Designing a nanobody against a Mesonia response regulator

The target is a response regulator receiver domain-containing protein from Mesonia, and the sequence used here may be a single domain of it. The binder is a nanobody of 117 residues.

Target sequence: MKICIIDDDKIYQLLMRKLISKIDANITVKVFCNGEDAFNFYKENTCTSEIILLDINMPKMNGWKFLDNIEEKKFKNSKIYLTTSSIAYSDKEKAKKYSIIEDYLVKPLTKEKIRELIKPYII

Starting nanobody: QLQLVESGGGLVQAGGSLRLSCTASGSVSIMGWFRQGPGKEREFVAVIILRSGSIYYVDSVKGRFTISRDNAKNTLYLQMNSLKSEDTAVYYCAASGSDEDPGSSYWGKGTRVTVSS

Here is the predicted structure of the unmutated complex.
């Protein structure tokens, strides 16, 4: 399986790669450091990642602008989780307006949460 | 802007110990240590998720290095025991921002650790 991380926080990215690798070394991790690079890639390519961890607050193109501009059919086999370092009630309510969003998660994700997300894709 | 101030590096003989400290000027969600050895890429050493208290170490330092913290001083410590020559590196404190500064990464200037044989 493949997990895509769209997040400008390099410390979070490094931690997530380590945690995912310790859970299952066969999981491929694809990383974009901002929404604009991810958007431009997925403009030309169908998403092959089963899980997308999408940060809200990013330079160039934030998570909301990313969601507003993508073609949802390119992500039909993907579960998109919004991630944030802060819990804002307005962000939680805004996330409900996007049917493509699977859930809203506070980062950093724990090892237990990552196992929970991955469980449907591994036996 | 959040600042990280490291101290505690130095020269030590193999088998010796050092304690590094890192003080953050503000609130952080993840805090930890990375290192860069001569001619190598920066690598993960140890990190704590402050909300849960979960601690993770790279395998090469497990049982030798211990993270601890003093919340009153907003300070993270790395106790390094049984030091080996391969532990020689510049050690960087690193932190992710809190709820008030989401998505930001911060790095200290680094503190040099030299382990002589």
């Amino acid at each position: 399986m493949k997990i895509c991380i769209i997040d400008d926080d390099k410390i979070y990215q490094l931690l997530m790669r380590k945690l995912i690798s310790k859970i299952d070394a066969n999981i491929t991790v694809k990383v974009f450091c901002n929404g604009e690079d991810a958007f431009n890639f997925y403009k030309e390519n169908t998403c092959t990642s089963e899980i997308i961890l999408l940060d809200i607050n990013m330079p160039k193109m934030n998570g909301w602008k990313f969601l507003d501009n993508i073609e949802e059919k390119k992500f039909k086999n993907s579960k998109i989780y919004l991630t944030t370092s802060s819990i804002a009630y307005s962000d939680k309510e805004k996330a409900k307006k996007y049917s493509i969003i699977e859930d809203y998660l506070v980062k950093p994700l724990t090892k237990e949460k990552i196992r929970e997300l991955i469980k449907p894709y591994i036996i | 802007q959040l600042q990280l101030v490291e101290s505690g590096g130095g020269l030590v003989q193999a088998g010796g110990s050092l304690r590094l400290s890192c003080t953050a000027s503000g609130s952080v969600s993840i805090m930890g240590w990375f290192r860069q050895g001569p001619g190598k890429e920066r690598e993960f050493v140890a990190v704590i998720i402050l909300r849960s208290g979960s601690i993770y170490y790279v395998d090469s330092v497990k049982g030798r290095f211990t993270i601890s913290r003093d919340n009153a001083k907003n300070t993270l410590y790395l106790q390094m025991n049984s030091l080996k020559s391969e532990d020689t590196a510049v050690y960087y404190c690193a932190a992710s921002g809190s709820d008030e500064d989401p998505g930001s990464s911060y790095w200290g200037k680094g503190t040099r650790v030299t382990v002589s044989s």

The site includes a helical face of the target, where hydrophobic I11, L14, L15 and L19 lie beside K18 and K22. Around it are loops bearing D9, N57, S85 and P108. Residues are numbered sequentially along each chain, without an antibody numbering scheme.

Nothing here is measured experimentally: both the structures and the effects on binding are computational predictions. Each trial makes substitutions in the current lead, the best nanobody so far, which at first is the starting design.

Trial 1. The combination of I49N, R51V, D99Y and G103S is predicted to diminish binding. In the current lead, I49 rests against target L15 and P108, R51 against target V106, and D99 against target S86. The variant cannot be placed reliably on the target, and no single substitution can be blamed.

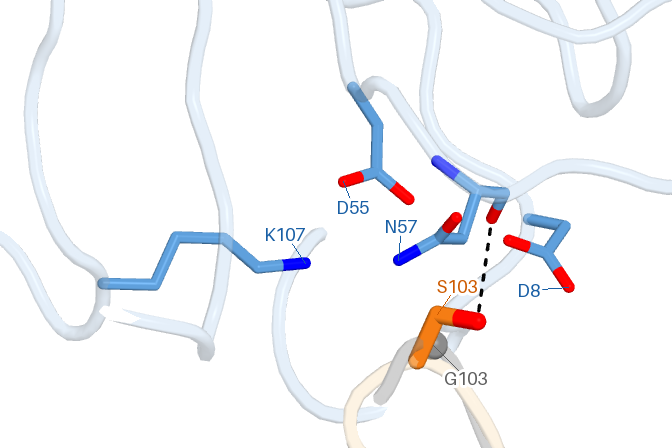
G103S near target D8, D55, N57 and K107, with the old residue in gray, the new one in orange and the target's residues in blue. In every panel, a dashed line is a polar contact in that particular model; some don't hold up in repeat predictions, and the text doesn't count them.

Trial 2. R51Q alone comes out behind in the prediction. Glutamine is shorter than arginine and uncharged, so it may not preserve the contact with target V106, although the modelled complex is too uncertain to tell.

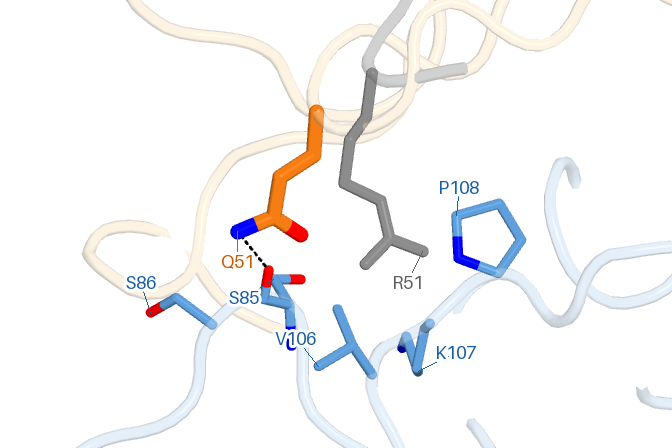
R51Q beside target S85, S86, V106, K107 and P108.

Trial 3. D99P is predicted to be harmful. D99 lies in the nanobody's long third binding loop, CDR3, and touches target S86. Proline restricts the backbone and might distort this loop, but there is no dependable structure to confirm that.

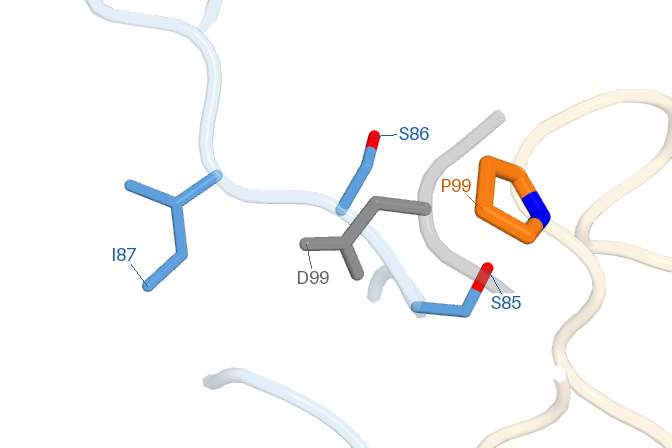
D99P laid onto the earlier design's pose, near target S85, S86 and I87.

Trial 4. Together, A94Y, S96Y, S98L and S104H are predicted to diminish binding. Binder A94 originally fits against target I11, while S96 hydrogen-bonds to target D9. Every replacement is larger, so crowding is plausible, though the new contacts are unresolved.

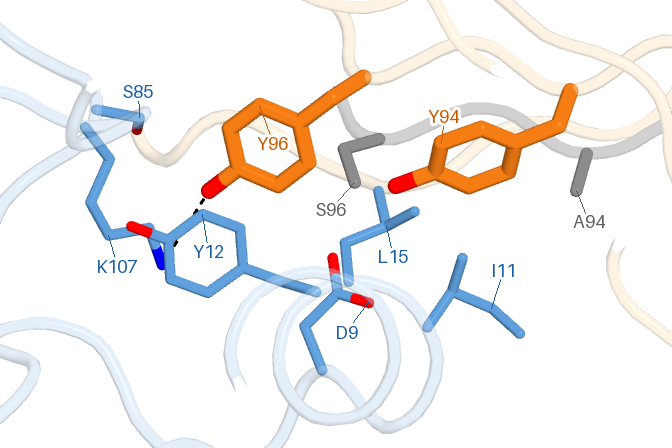
S96Y and A94Y with target D9, I11, Y12 and L15.

Trial 5. The pair I49N and G103S falls behind in the prediction. It puts a polar side chain where isoleucine meets target L15 and P108, and enlarges a glycine that only grazes the target loops. No reliable arrangement emerges, even without the other substitutions of trial 1.

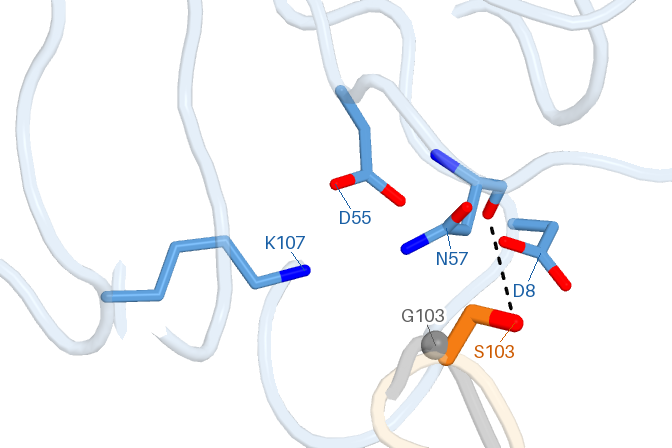
G103S among target D8, D55, N57 and K107.

Trial 6. For P102N, the prediction is diminished binding. Binder P102 lies against target N57. Asparagine offers hydrogen-bonding groups but gives up the rigid ring, and the variant's placement is too doubtful to show what matters.

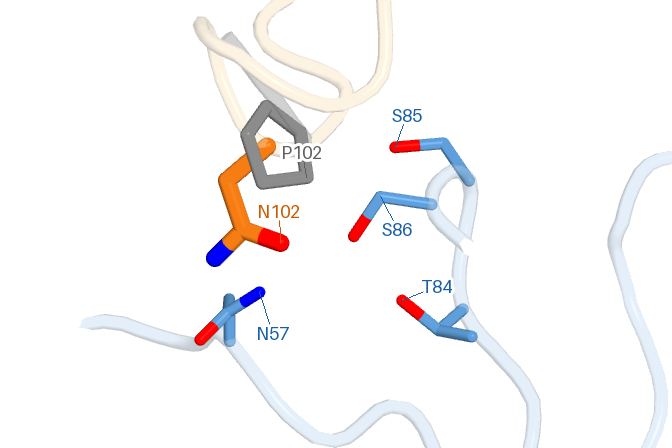
P102N overlaid on the earlier design's pose, near target N57, T84, S85 and S86.

Trial 7. I49N with R51A is predicted to be harmful. Alanine removes most of the side chain that reaches target V106, while asparagine makes position 49 less hydrophobic. The resulting contacts are uncertain, and the starting design remains the current lead.

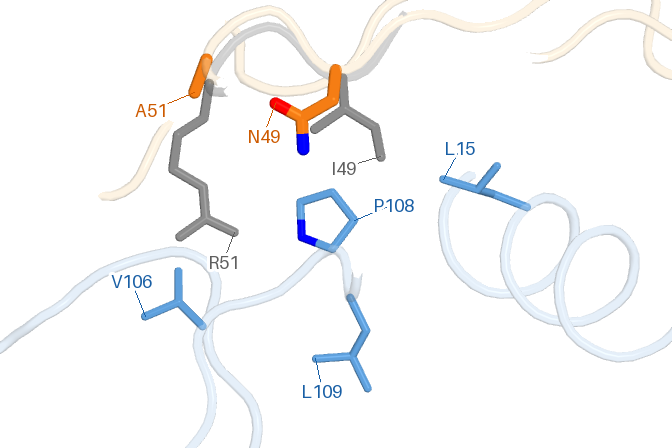
I49N and R51A on the earlier design's pose, with target L15, V106, P108 and L109.

Trial 8. The combination of I49N, D101G, P102R and G103S is predicted to boost binding greatly. Binder N49 still touches target L15 and P108 and adds a hydrogen bond to the L109 backbone. Where D101 has no steady contact, the G101 backbone bonds to target N57 and S85. R102 stays against target N57, and S103 gains a hydrogen bond to target D9. Packing on the target extends elsewhere, although binder D59 loses its salt bridge to target K22 and D99 leaves target S86. The comparison with trial 5 points to D101G, P102R or both, perhaps because a more flexible, less acidic loop settles better near the target's aspartates. All four substitutions are carried forward.

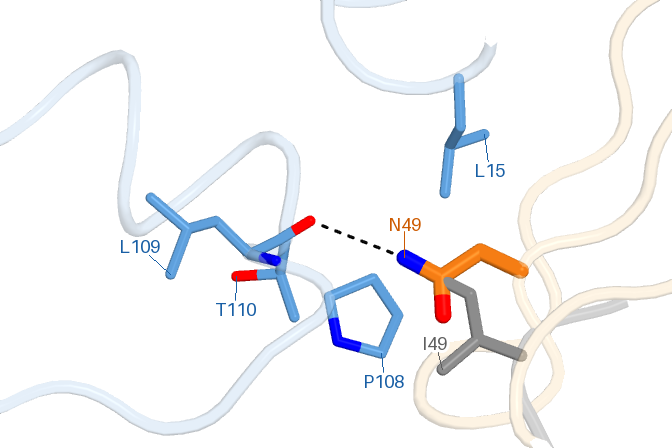
I49N beside target L15, P108, L109 and T110.

Trial 9. R51V with S103D comes out far behind in the prediction. Valine keeps contact with target P108 but loses the arginine's hydrogen bonds to the V106 and P108 backbone. Binder D103 bonds to target S85 instead of D9 and sits near target D55, where like charges probably repel. The bonds from N49 to target L109 and from G101 to target S85 also disappear.

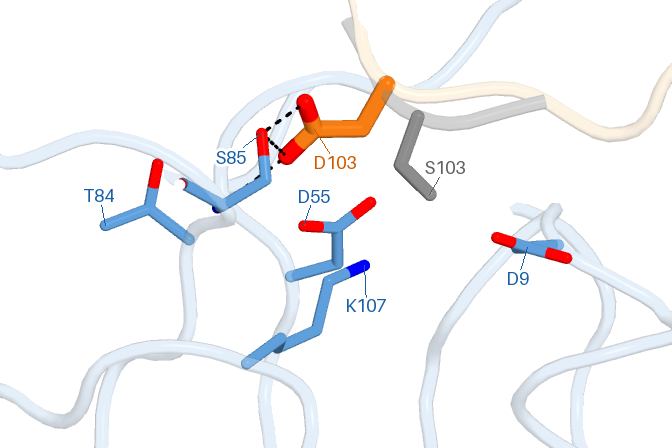
S103D with target D9, D55, T84, S85 and K107.

Trial 10. S103V by itself is predicted to diminish binding sharply. Valine rests against target S85 but has no hydroxyl to offer target D9. This isolated change suggests that the serine's hydrogen bond, its small size or both are important.

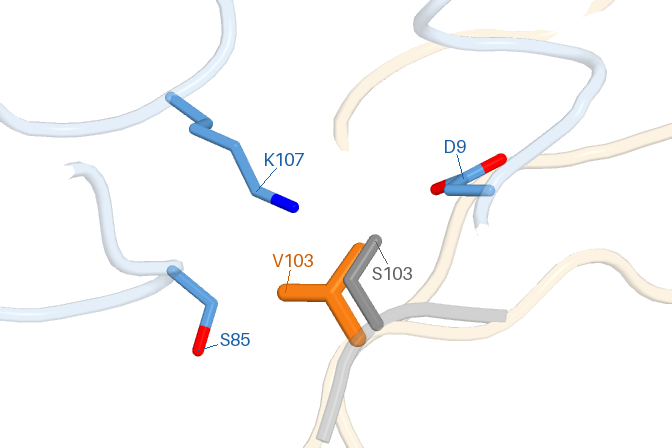
S103V near target D9, S85 and K107.

Trial 11. R51Y, Y56F, S96G and G101L together are predicted to be very harmful. They remove the side chains that bond to the target's V106 and P108 backbone and to D9. They also add bulk to CDR3 and strip the hydroxyl from binder Y56, which covers target L15, K18, L19 and K22. Without a trustworthy complex, these effects cannot be separated.

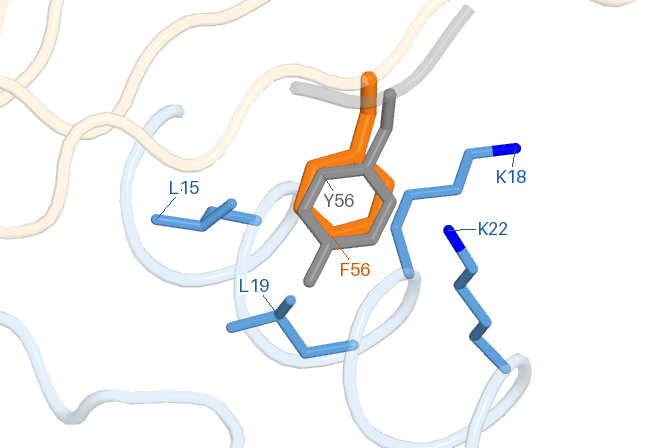
Y56F beside target L15, K18, L19 and K22.

Trial 12. R51V paired with S54E comes out ahead in the prediction. Binder V51 again gives up hydrogen bonds while touching target P108. S54 has no steady partner, whereas the longer E54 lies against target K111 and bonds to its backbone. This new contact plausibly outweighs the loss, and both substitutions enter the current lead.

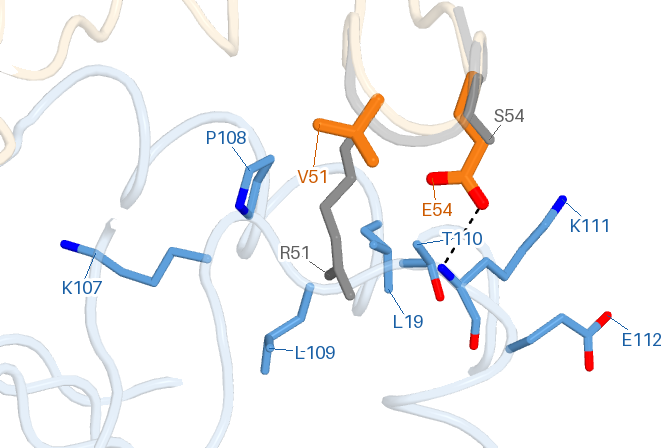
R51V and S54E with target L19, P108, T110 and K111.

Trial 13. With V47T and S105N, predicted binding diminishes greatly. Binder V47 only brushes target L15, but S105 hydrogen-bonds to target D9 and the backbone of K10 and I11. Disturbing that close fit seems the likelier cause, although neither change is isolated and the new geometry is uncertain.

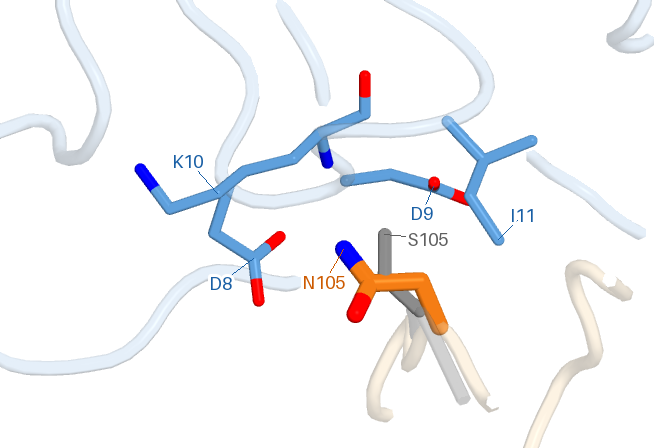
S105N near target D8, D9, K10 and I11.

Trial 14. The set E54H, A95L, S96V and G101Y lands far behind in the prediction. It removes the carboxylate that meets target K111 and a hydroxyl that meets target D9, while enlarging two small residues. Lost hydrogen bonds and crowding are both possible, as the variant has no clear placement.

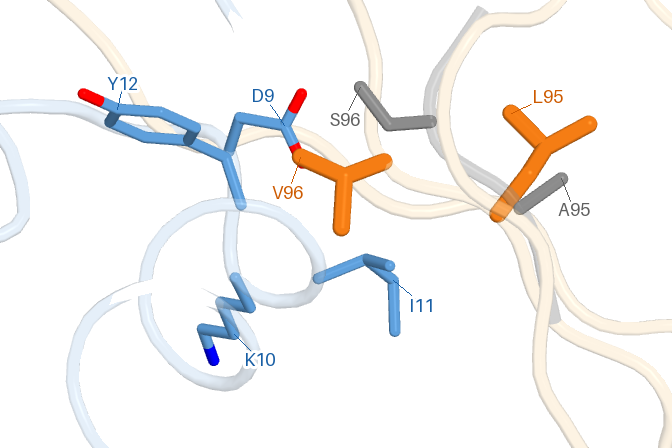
S96V and A95L laid onto the earlier design's pose, near target D9, K10, I11 and Y12.

Trial 15. Combining V47T, E54S, S98Q and S103K is predicted to be strongly harmful. In the current lead, E54, S98 and S103 hydrogen-bond to target K111, S85 and D9, respectively. Side chains of different lengths may miss these partners, but their positions cannot be established.

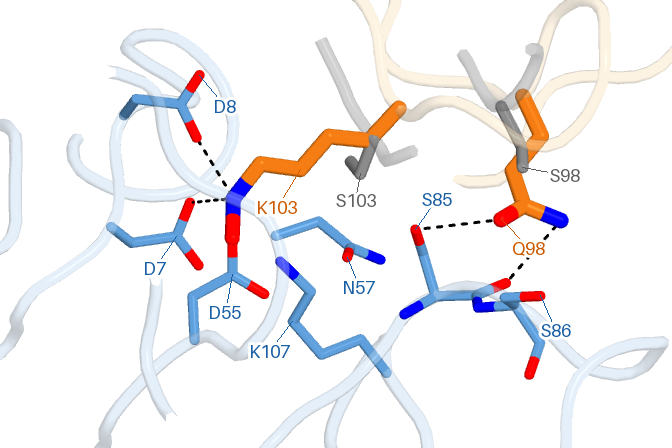
S103K and S98Q among target D8, D55, N57, S85 and K107.

Trial 16. S29T, E54A, S98V and S104Y are jointly predicted to diminish binding by a wide margin. Alanine and valine cannot make the side-chain hydrogen bonds to target K111 and S85, and tyrosine adds bulk near target D9. These explanations remain tentative because the complex is poorly defined.

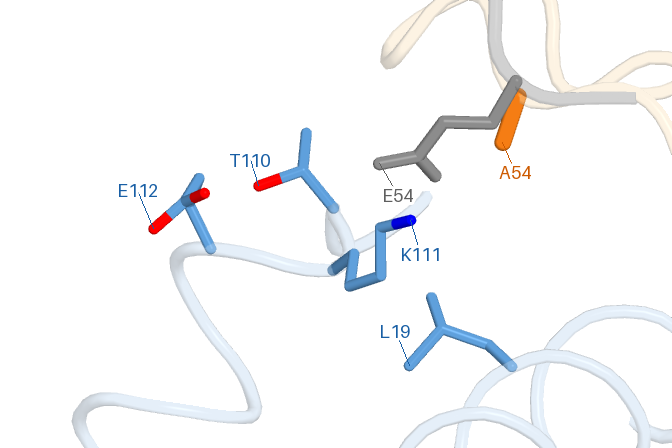
E54A overlaid on the earlier design's pose, with target L19, T110, K111 and E112.

Trial 17. A variant with N49V, Y56E, R102Q and S104H comes out far behind in the prediction. Binder V49 retains its packing but loses the bond to the target L109 backbone. E56 forms salt bridges with target K22 and K111, yet lacks the tyrosine's contact with L15. Binder S29 and V51 also leave target P108, and S52 leaves target T110. The added charge pairs apparently cannot compensate.

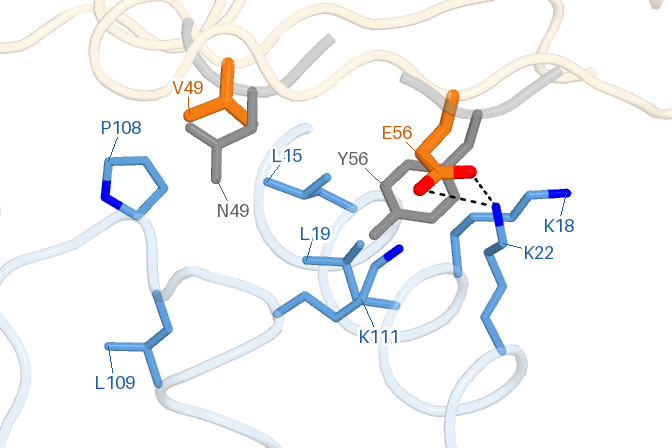
Y56E and N49V with target L15, K22, P108, L109 and K111.

Trial 18. S52D is predicted to be helpful. Aspartate keeps the serine's contact with target T110 and adds a hydrogen bond to the K111 backbone. Target K111 begins a helix, where exposed backbone NH groups often suit a negative side chain, which may explain the gain. The current lead now includes D52.

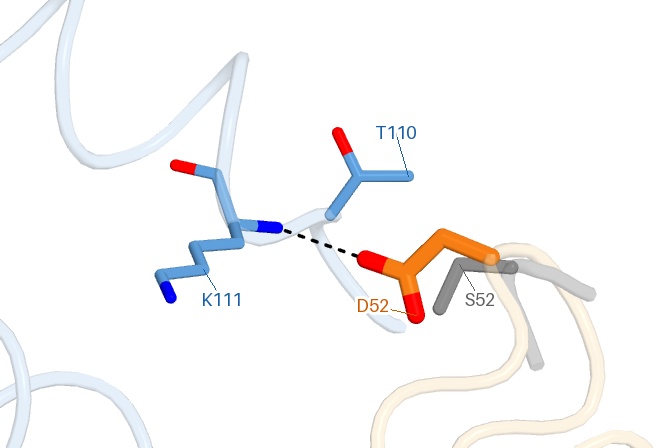
S52D beside target T110 and K111.

Trial 19. S96K is predicted to diminish binding. Lysine replaces the serine's hydrogen bond to target D9 with a salt bridge, but loses contact with target I11 and approaches the like charge of target K107. Binder S103 also loses its bond to target D9, S105 its bond to the target K10 backbone, and R102 its contact with target N57. The long side chain seems to disrupt its neighbors, and S96 is retained.

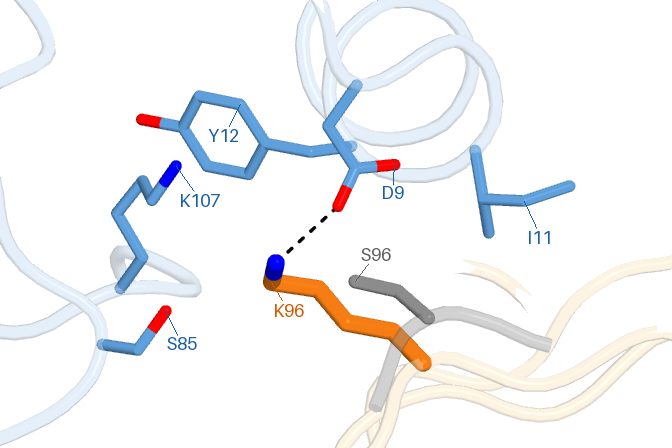
S96K with target D9, I11, Y12, S85 and K107.

The best design overall comes from trial 18 and is predicted to bind far better than the start. It carries I49N, R51V, S52D, S54E, D101G, P102R and G103S.

Final nanobody: QLQLVESGGGLVQAGGSLRLSCTASGSVSIMGWFRQGPGKEREFVAVINLVDGEIYYVDSVKGRFTISRDNAKNTLYLQMNSLKSEDTAVYYCAASGSDEGRSSSYWGKGTRVTVSS

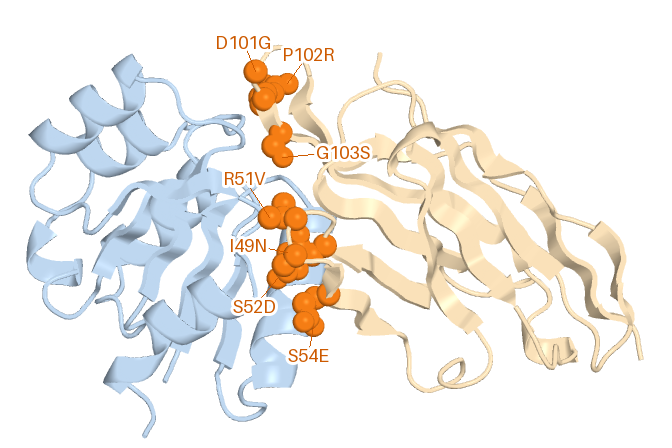
The whole final complex, with the target in pale blue, the binder in pale orange and side chains that differ from the start as orange spheres.

The predictions favor a binder that covers the target's helical face with hydrophobic and aromatic side chains. Binder I30, F34, A94 and W107 surround target I11, F44 meets target L14 and K18, and Y56 spans target L15, K18, L19 and K22. Beside this patch, they favor small hydroxyl side chains at binder positions 96, 103 and 105, all hydrogen-bonding to target D9. G101 and R102 are favored as a pair, with their separate contributions unknown.

Along the target stretch from P108 to K111, the predictions favor close packing combined with hydrogen bonds to the backbone. Binder S29, I30 and V51 lie against target P108, N49 bonds to target L109, and D52 bonds to target K111. In the final design, E54 rests against target K111 and forms a salt bridge with K22.

The predictions argue against larger residues at the serines around target D9, against placing like charges near target D55 or K107, and against gaining salt bridges at the expense of existing contacts. They also depend on context: N49 and S103 come out ahead only when accompanied by the changes at binder positions 101 and 102.